Client: The target is Virulence-associated protein I: MNNWESPIHPGEILADELEEINLDVSQLATRINISENELEQILKRQGNITGDIALKLGRFFNTGAEIWMNLQKAYELDIAREKLGNTLEKIIPYQSLSSG

The starting antibody Fv is: VH: EVQLLESGGGLVQPGGSLRLSCAASGFTFSGYSMSWVRQAPGKGLEWVSSIAVINGRTYYADSVKGRFTISRDNSKNTLYLQMNSLRAEDTAVYYCARNPYPYSDSPEGQAVWGQGTTVTVSS VL: QAVLTQPASLSASPGASASLTCTLRSGLSVGSFAIYWYQQKPGSPPQYLLRYKSDSRKQQGSGVPSRFSGSKDASANAGILLISGLQSEDEADYYCMIRLNGALVFGGGTKLTVL

Folding the sequences together gives this model.
């Protein structure tokens, strides 16, 4: 089965960044004052990047928080689209009428 | 299926320039760090350059720093390598490579290589 | 000293096992790195085989037979690619790689001959 269309969890991006700089999860947890378990859940695609975590990652990686929140947003929309499938199209968009 | 297709290689004189392209398909290109790796005739693999997902950070081998520029266009699913001031020792097959995700056991987390494009720098 | 050192060649018989080593230079500890392995046959691009950091953090490439496995020898500061039950199609060049400070660092490669 080709699953290349599977949503990309932001934890996979974080794991890639950590491997790039050769930093393990316990070192990151200490540096940004987040529990090791919470970070591990994110790395295993079982936890979310929250606003607090995004701010801390943004400071540590010198990226700002928004890039991390955008990854989380894209992930959440992707999994929601897969879940909703065709049912989303049953919702009819609001259309305003002109007095014309 | 995941595919990487390099193009832009050719014969060029020393001091010349070339731009390599790598067209990506079958995966969410913007979510992966990407690399160029080259192989001179009869020699081993030599890393050339990489570009990260976050902030588009770029890295270069010392042998190409200042002469080569890696870039990506996520809207076109394309990775580039601008090669300037080319030297005979830059002669190689140039491969585009998708870096793997460290925690993934699925195909979207696997390393992937293109077929390569040949650059020959010769008078 | 090269960052990663591989023997240039290795020979083994069909049905036997081959143990390919990838030694990190002094100053780097093999325990700190995931070791990536690639196979390359003549005229073809490299193919991803596997990655090994520890028994709990390893990845087999898609379609790569289980007779290919990774490990480490901490006393030798080396990553190990084990190929058991050697077949003639296993004759190839094998490269190890680590990620270091944003770079991908390859070993010089080992030519495996199956005779």
């Amino acid at each position: 089965m080709n699953n290349w269309e599977s949503p990309i969890h932001p934890g996979e991006i974080l794991a890639d960044e950590l491997e790039e700089i050769n930093l393990d999860v316990s070192q990151l947890a200490t540096r940004i004052n987040i529990s090791e378990n919470e970070l591990e859940q994110i790395l295993k695609r079982q936890g979310n990047i929250t606003g607090d975590i995004a701010l801390k990652l943004g400071r540590f990686f010198n990226t700002g928080a928004e890039i991390w929140m955008n990854l989380q947003k894209a992930y959440e929309l992707d999994i929601a689209r897969e879940k909703l499938g065709n049912t989303l199209e049953k919702i009819i968009p609001y259309q305003s009428l002109s007095s014309g | 299926e995941v595919q990487l297709l390099e193009s832009g290689g050719g014969l060029v004189q020393p001091g010349g320039s070339l731009r390599l392209s790598c067209a990506a398909s079958g995966f969410t290109f913007s979510g992966y760090s990407m690399s160029w790796v080259r192989q001179a005739p009869g020699k081993g693999l030599e890393w050339v350059s990489s570009i990260a997902v976050i902030n588009g950070r770029t890295y270069y081998a010392d042998s190409v720093k200042g002469r080569f520029t890696i870039s990506r266009d996520n809207s076109k699913n394309t990775l580039y390598l601008q090669m300037n001031s080319l030297r005979a020792e830059d002669t190689a097959v140039y491969y585009c490579a998708r870096n793997p995700y460290p925690y993934s056991d699925s195909p979207e987390g696997q390393a992937v290589w293109g077929q390569g494009t040949t650059v020959t720098v010769s008078s | 000293q090269a960052v990663l050192t591989q023997p240039a060649s290795l020979s083994a018989s069909p049905g036997a096992s081959a143990s390919l080593t990838c030694t990190l230079r002094s100053g780097l500890s093999v325990g700190s790195f995931a070791i990536y392995w690639y196979q390359q046959k003549p005229g073809s691009p490299p193919q991803y085989l596997l990655r090994y950091k520890s028994d709990s953090r390893k990845q087999q490439g898609s379609g790569v037979p289980s007779r290919f496995s990774g490990s480490k020898d901490a006393s030798a500061n080396a990553g190990i690619l084990l190929i058991s039950g050697l077949q003639s199609e296993d004759e190839a060049d094998y490269y190890c790689m680590i990620r270091l400070n944003g770079a991908l660092v390859f070993g010089g490669g080992t030519k495996l001959t199956v005779l």

Where do they meet?

Consultant: On a largely helical site, where acidic D16, E17, E19 and E20 lie beside hydrophobic I8, I13 and I67. Numbering is sequential along each chain; binder residues are marked heavy or light, and unmarked residues are the target's. All structures and binding effects here are model predictions, not experimental findings. Each trial starts from the parent, the best design so far.

Client: Do heavy I54M and Y59E reduce the hold on the target?

Consultant: Yes, the predicted hold is reduced. Heavy I54 rests against I13, E17, T63 and I67, while heavy Y59 hydrogen-bonds to E20. Glutamate might repel E20, but the variant has no reliable pose, and either swap could be responsible.

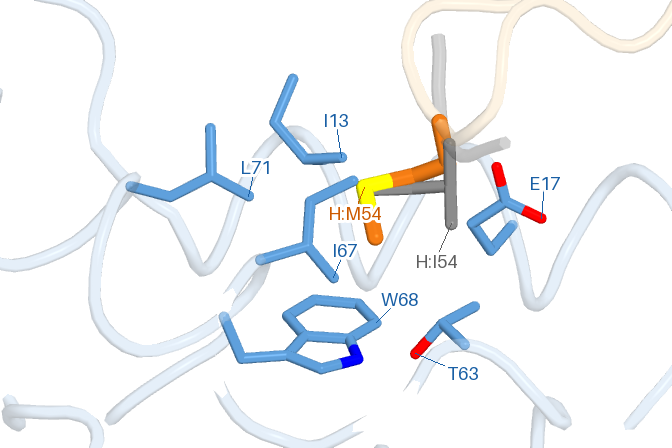
Heavy I54M near target I13, E17 and I67, with the old side chain gray, the new orange and target residues blue. Dashes in these pictures mark polar contacts in a single prediction; only those that persist from model to model count as bonds in the text.

Client: What do heavy G31H and light N101R mean for engagement?

Consultant: Weaker engagement is expected. Heavy G31 grazes I8 and I13, and light N101 makes a backbone hydrogen bond with N22. Larger side chains may crowd these spots, though their placement is uncertain.

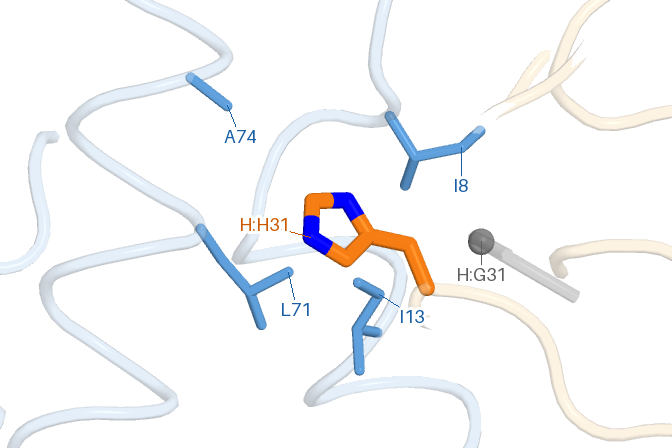
Heavy G31H near target I8 and I13.

Client: Which way does heavy F27L push binding?

Consultant: Downward, in the model. Neither side chain steadily touches the target. Heavy T28 and Y101 lose their packing against I8 while other contacts form, so the effect looks indirect.

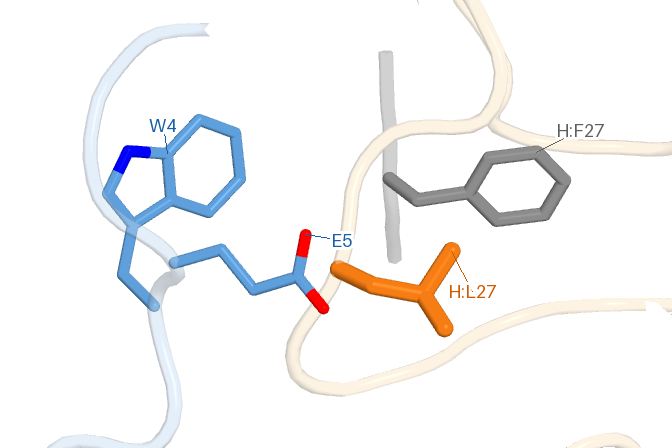
Heavy F27L with target W4 and E5.

Client: Do heavy I54Y, heavy R57H and light Y36K weaken or strengthen the grip?

Consultant: They greatly weaken the predicted grip. Together they alter the packing at heavy 54, heavy R57's salt bridges to E17 and E20, and light Y36's hydrogen bond to E19. No dependable pose shows which matters most.

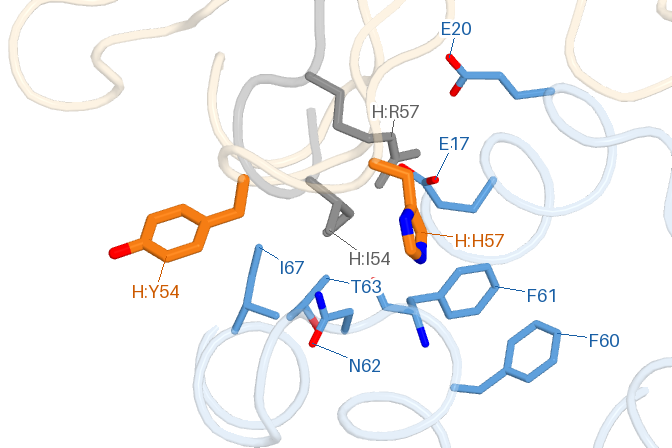
Heavy I54Y and R57H near target E17, E20 and I67.

Client: With heavy I54Y, light Y36K and light R99Y, is binding lost?

Consultant: Computed binding declines sharply. Two swaps recur, and the third removes the charge pairing light R99 with D16 and E19. The new contacts are unresolved.

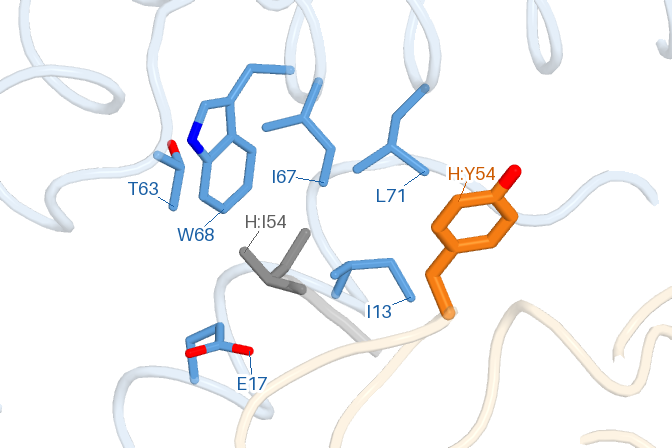
Heavy I54Y, overlaid on the parent's pose, near target I13, E17 and I67.

Client: Do heavy P102Y, heavy Y103W and light L100N leave binding intact?

Consultant: No, they severely impair predicted binding. Heavy P102 sits against A15, D16 and E19, heavy Y103 meets A15 and L43, and light L100 brushes N22. Bigger rings may not fit, but there is no trustworthy pose to check.

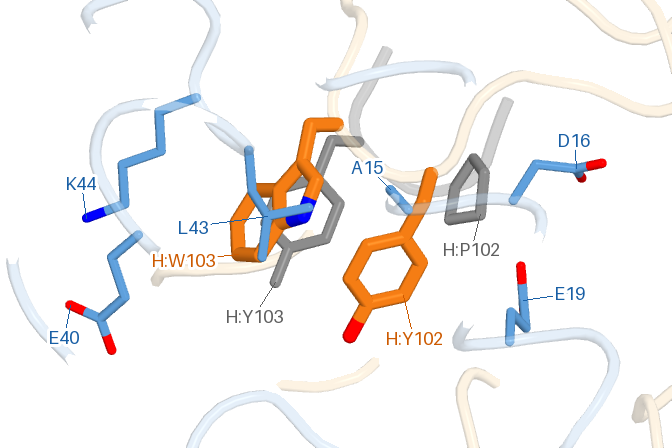
Heavy P102Y and Y103W near target A15, E19 and L43.

Client: Does light R99I alone reduce the hold?

Consultant: Yes, the modelled hold falls steeply, leaving no clear pose. Isoleucine cannot form salt bridges to D16 and E19, which suggests that arginine's reach and charged tip matter here.

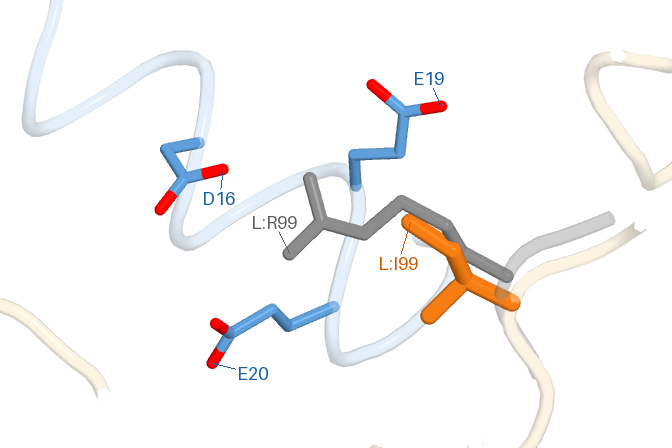
Light R99I near target D16, E19 and E20.

Client: How should light F33S affect engagement?

Consultant: Weaker engagement is predicted. Light F33 only skims N22, and the variant's pose is uncertain, so contacts don't explain this.

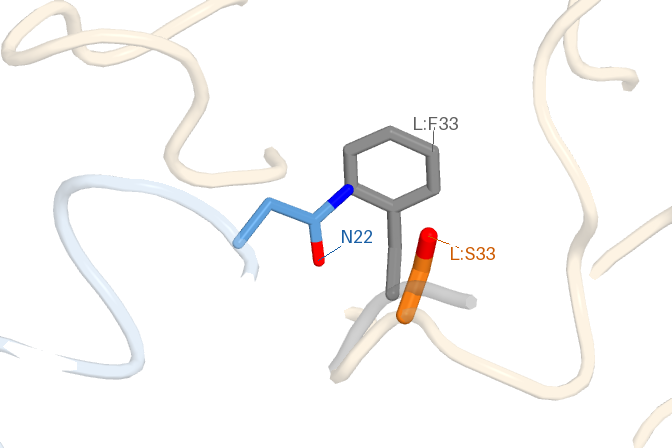
Light F33S near target N22.

Client: In which direction do heavy S104D and E108R push binding?

Consultant: Upward, by prediction, and both enter the parent. Heavy E108 simply leans on S6; arginine adds hydrogen bonds to S6 and the P7 backbone, plus a salt bridge to E12. Heavy 104 goes from grazing E12 and R45 to pairing with R45. These gains apparently outweigh two like-charge approaches, heavy D104 to E12 and heavy R108 to R45.

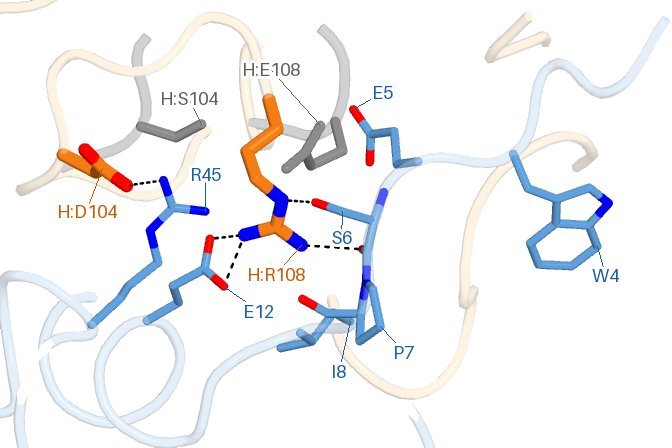
Heavy S104D and E108R near target S6, E12 and R45.

Client: Do heavy A52R, N55L and N99H weaken or strengthen the grip?

Consultant: They strengthen the computed grip, and all are carried forward. Heavy A52 scarcely reaches the acids, whereas arginine bridges D16, E17 and E20; heavy R57 trades its own salt bridges for the N62 backbone. Heavy 55 goes from glancing contact to packing against T63 and I67, which suits leucine. Heavy 99 makes no steady contact either way. The trial doesn't separate their contributions.

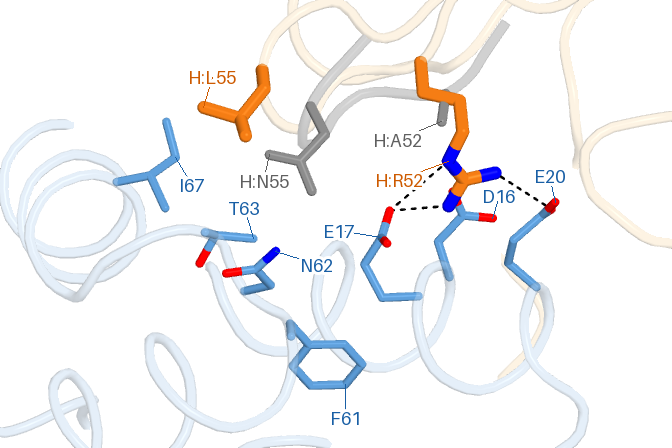
Heavy A52R and N55L near target D16, E17, E20, T63 and I67.

Client: With heavy V53Y, heavy Y103H and light F33T, is binding lost?

Consultant: Predicted binding declines heavily, and the pose shifts. Heavy 53 moves from I13 to I67, heavy 103 leaves A15, E40 and L43 for D78, and light 33 loses N22. The original side chains may help seat the binder.

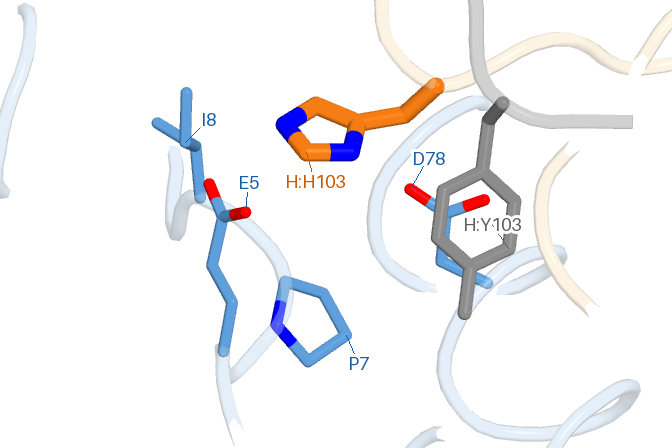
Heavy Y103H near target I8 and D78, with the parent overlaid on the variant's pose.

Client: Do heavy R52F and Y101F leave binding intact?

Consultant: No, they impair modelled binding. Heavy F52 touches D16 and E20 but cannot form salt bridges, a plausible cause. However, heavy 101 also loses its hydroxyl and exchanges D16 for I8.

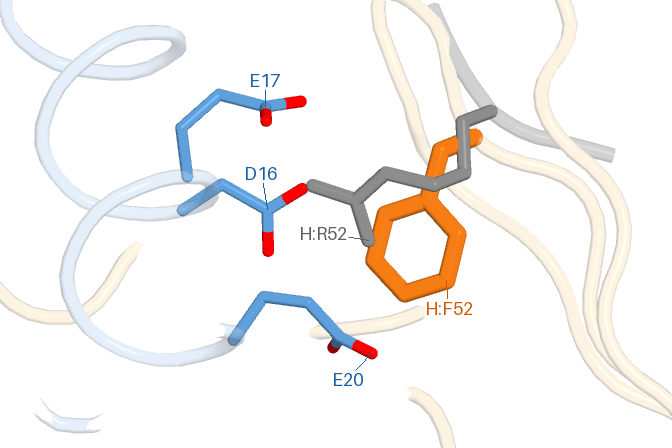
Heavy R52F near target D16, E17 and E20.

Client: Does heavy I54Y by itself reduce the hold?

Consultant: Yes, the predicted hold is much reduced. Tyrosine keeps I13 and E17 and trades W68 for I67, but the binder shifts, pulling heavy L55 off T63 and I67 and heavy T28 off I8. This patch seems to prefer isoleucine's compact, branched shape.

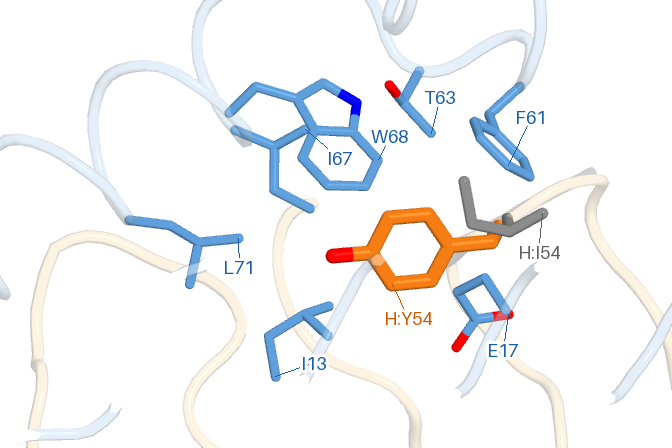
Heavy I54Y near target I13, E17 and I67, with the parent overlaid on the variant's pose.

Client: What do heavy P102Y and light G102R mean for engagement?

Consultant: Little change is expected, so the parent stays. Heavy 102 keeps E19 but loses A15 and D16, while light 102 replaces a backbone hydrogen bond to E20 with packing. Gains elsewhere, including heavy I54 against T63, may compensate.

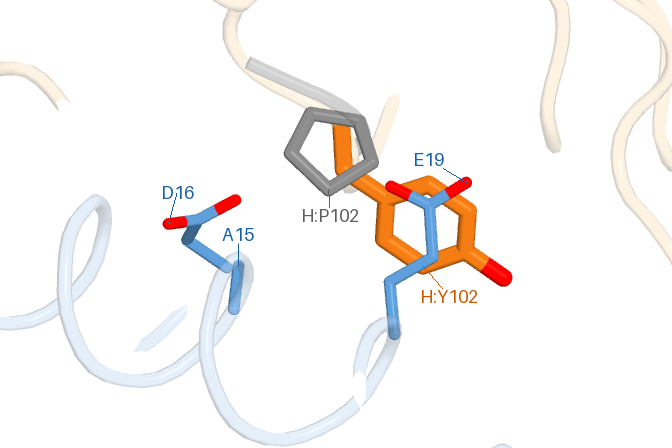
Heavy P102Y near target A15, D16 and E19.

Client: Which way do heavy S33H and light R99K push binding?

Consultant: Far downward, in the prediction. Yet histidine keeps the hydrogen bond to D16, and lysine bridges D16 and E19 instead of D16 and E20. Contacts with I8, N62 and E20 vanish elsewhere, hinting that geometry matters beyond charge, though neither swap is isolated.

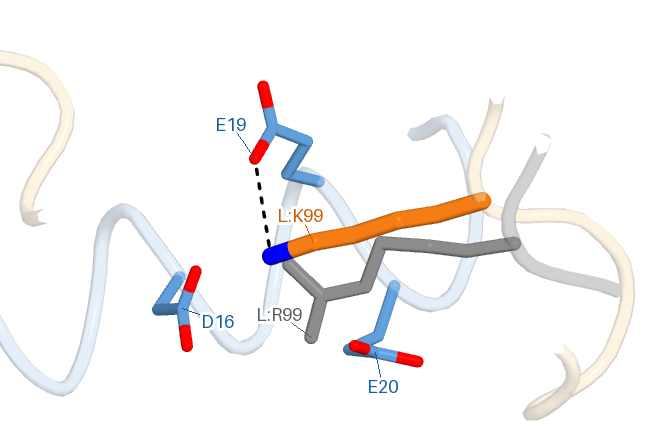
Light R99K near target D16, E19 and E20.

Client: Does heavy Y32R weaken or strengthen the grip?

Consultant: It strengthens the predicted grip and joins the parent. Tyrosine lies against I8, whereas arginine merely brushes E12. Elsewhere, heavy Y101 gains R45 and light A34 gains N22, but losses include heavy D104's salt bridge. Attraction to the acidic surface may help; the contacts give no clear explanation.

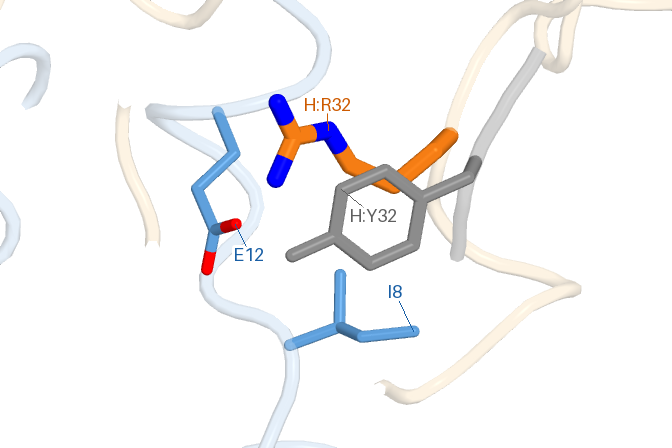
Heavy Y32R near target I8 and E12.

Client: With heavy R52K, is binding lost?

Consultant: No, computed binding is preserved, and the parent keeps arginine. Lysine makes the same salt bridges to D16, E17 and E20, suggesting that either long, positive side chain serves.

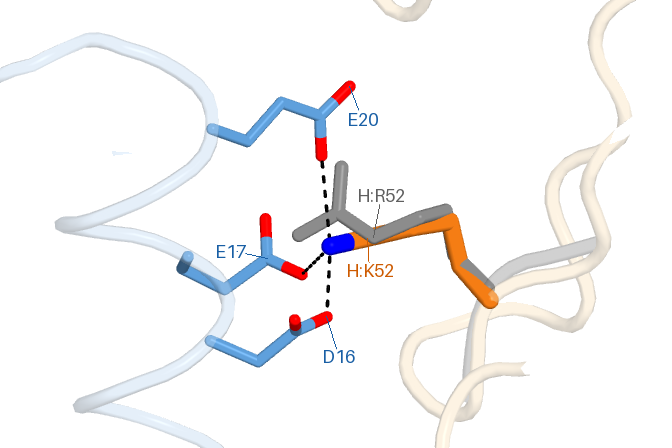
Heavy R52K near target D16, E17 and E20.

Client: Does heavy G26L leave binding intact?

Consultant: Yes, predicted binding is essentially untouched, and the swap isn't kept. Glycine hardly meets E5 and leucine finds no steady partner, as fits a peripheral position.

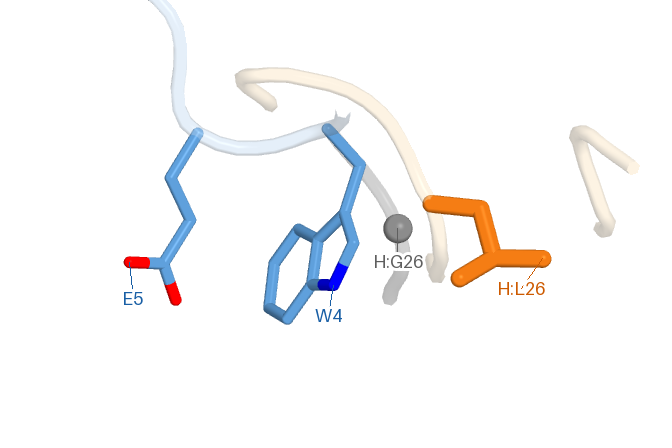
Heavy G26L with target W4 and E5.

Client: Which design comes out best overall?

Consultant: The one with heavy Y32R, A52R, N55L, N99H, S104D and E108R and an unchanged light chain. It is predicted to bind far better than the start, with a confidently modelled interface.

Its sequence is: VH: EVQLLESGGGLVQPGGSLRLSCAASGFTFSGRSMSWVRQAPGKGLEWVSSIRVILGRTYYADSVKGRFTISRDNSKNTLYLQMNSLRAEDTAVYYCARHPYPYDDSPRGQAVWGQGTTVTVSS VL: QAVLTQPASLSASPGASASLTCTLRSGLSVGSFAIYWYQQKPGSPPQYLLRYKSDSRKQQGSGVPSRFSGSKDASANAGILLISGLQSEDEADYYCMIRLNGALVFGGGTKLTVL

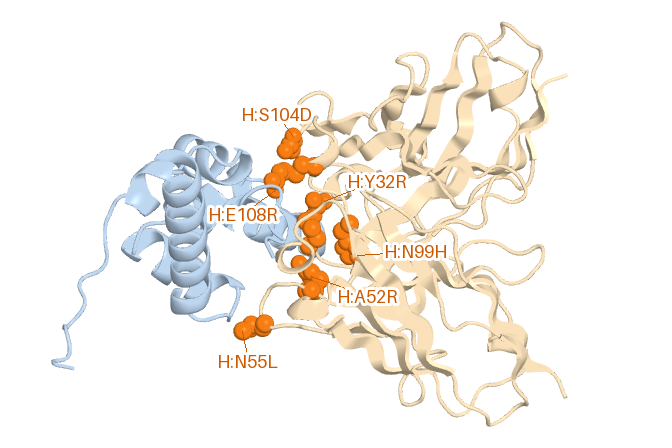
The whole final complex, with the target pale blue, the binder pale orange and side chains that differ from the start as orange spheres.

Client: What does this target want from a binder?

Consultant: The predictions favor long, positive side chains facing its acids: arginine or lysine at heavy 52 and arginine at light 99 around D16 to E20, with arginines at heavy 32 and 108 near E12. They favor aliphatic packing beside these, with heavy V53 and I54 on I13 and heavy I54 and L55 on T63 and I67. The best design also retains hydrogen bonds from heavy S33 to D16 and light Y36 to E19, and the aromatic rings of heavy Y101 and Y103 against A15. Several of these preferences rest only on combined swaps.

The models most clearly disfavor tyrosine at heavy 54 and replacing light R99. They also discourage shrinking heavy F27 or light F33, however little those rings appear to touch the target.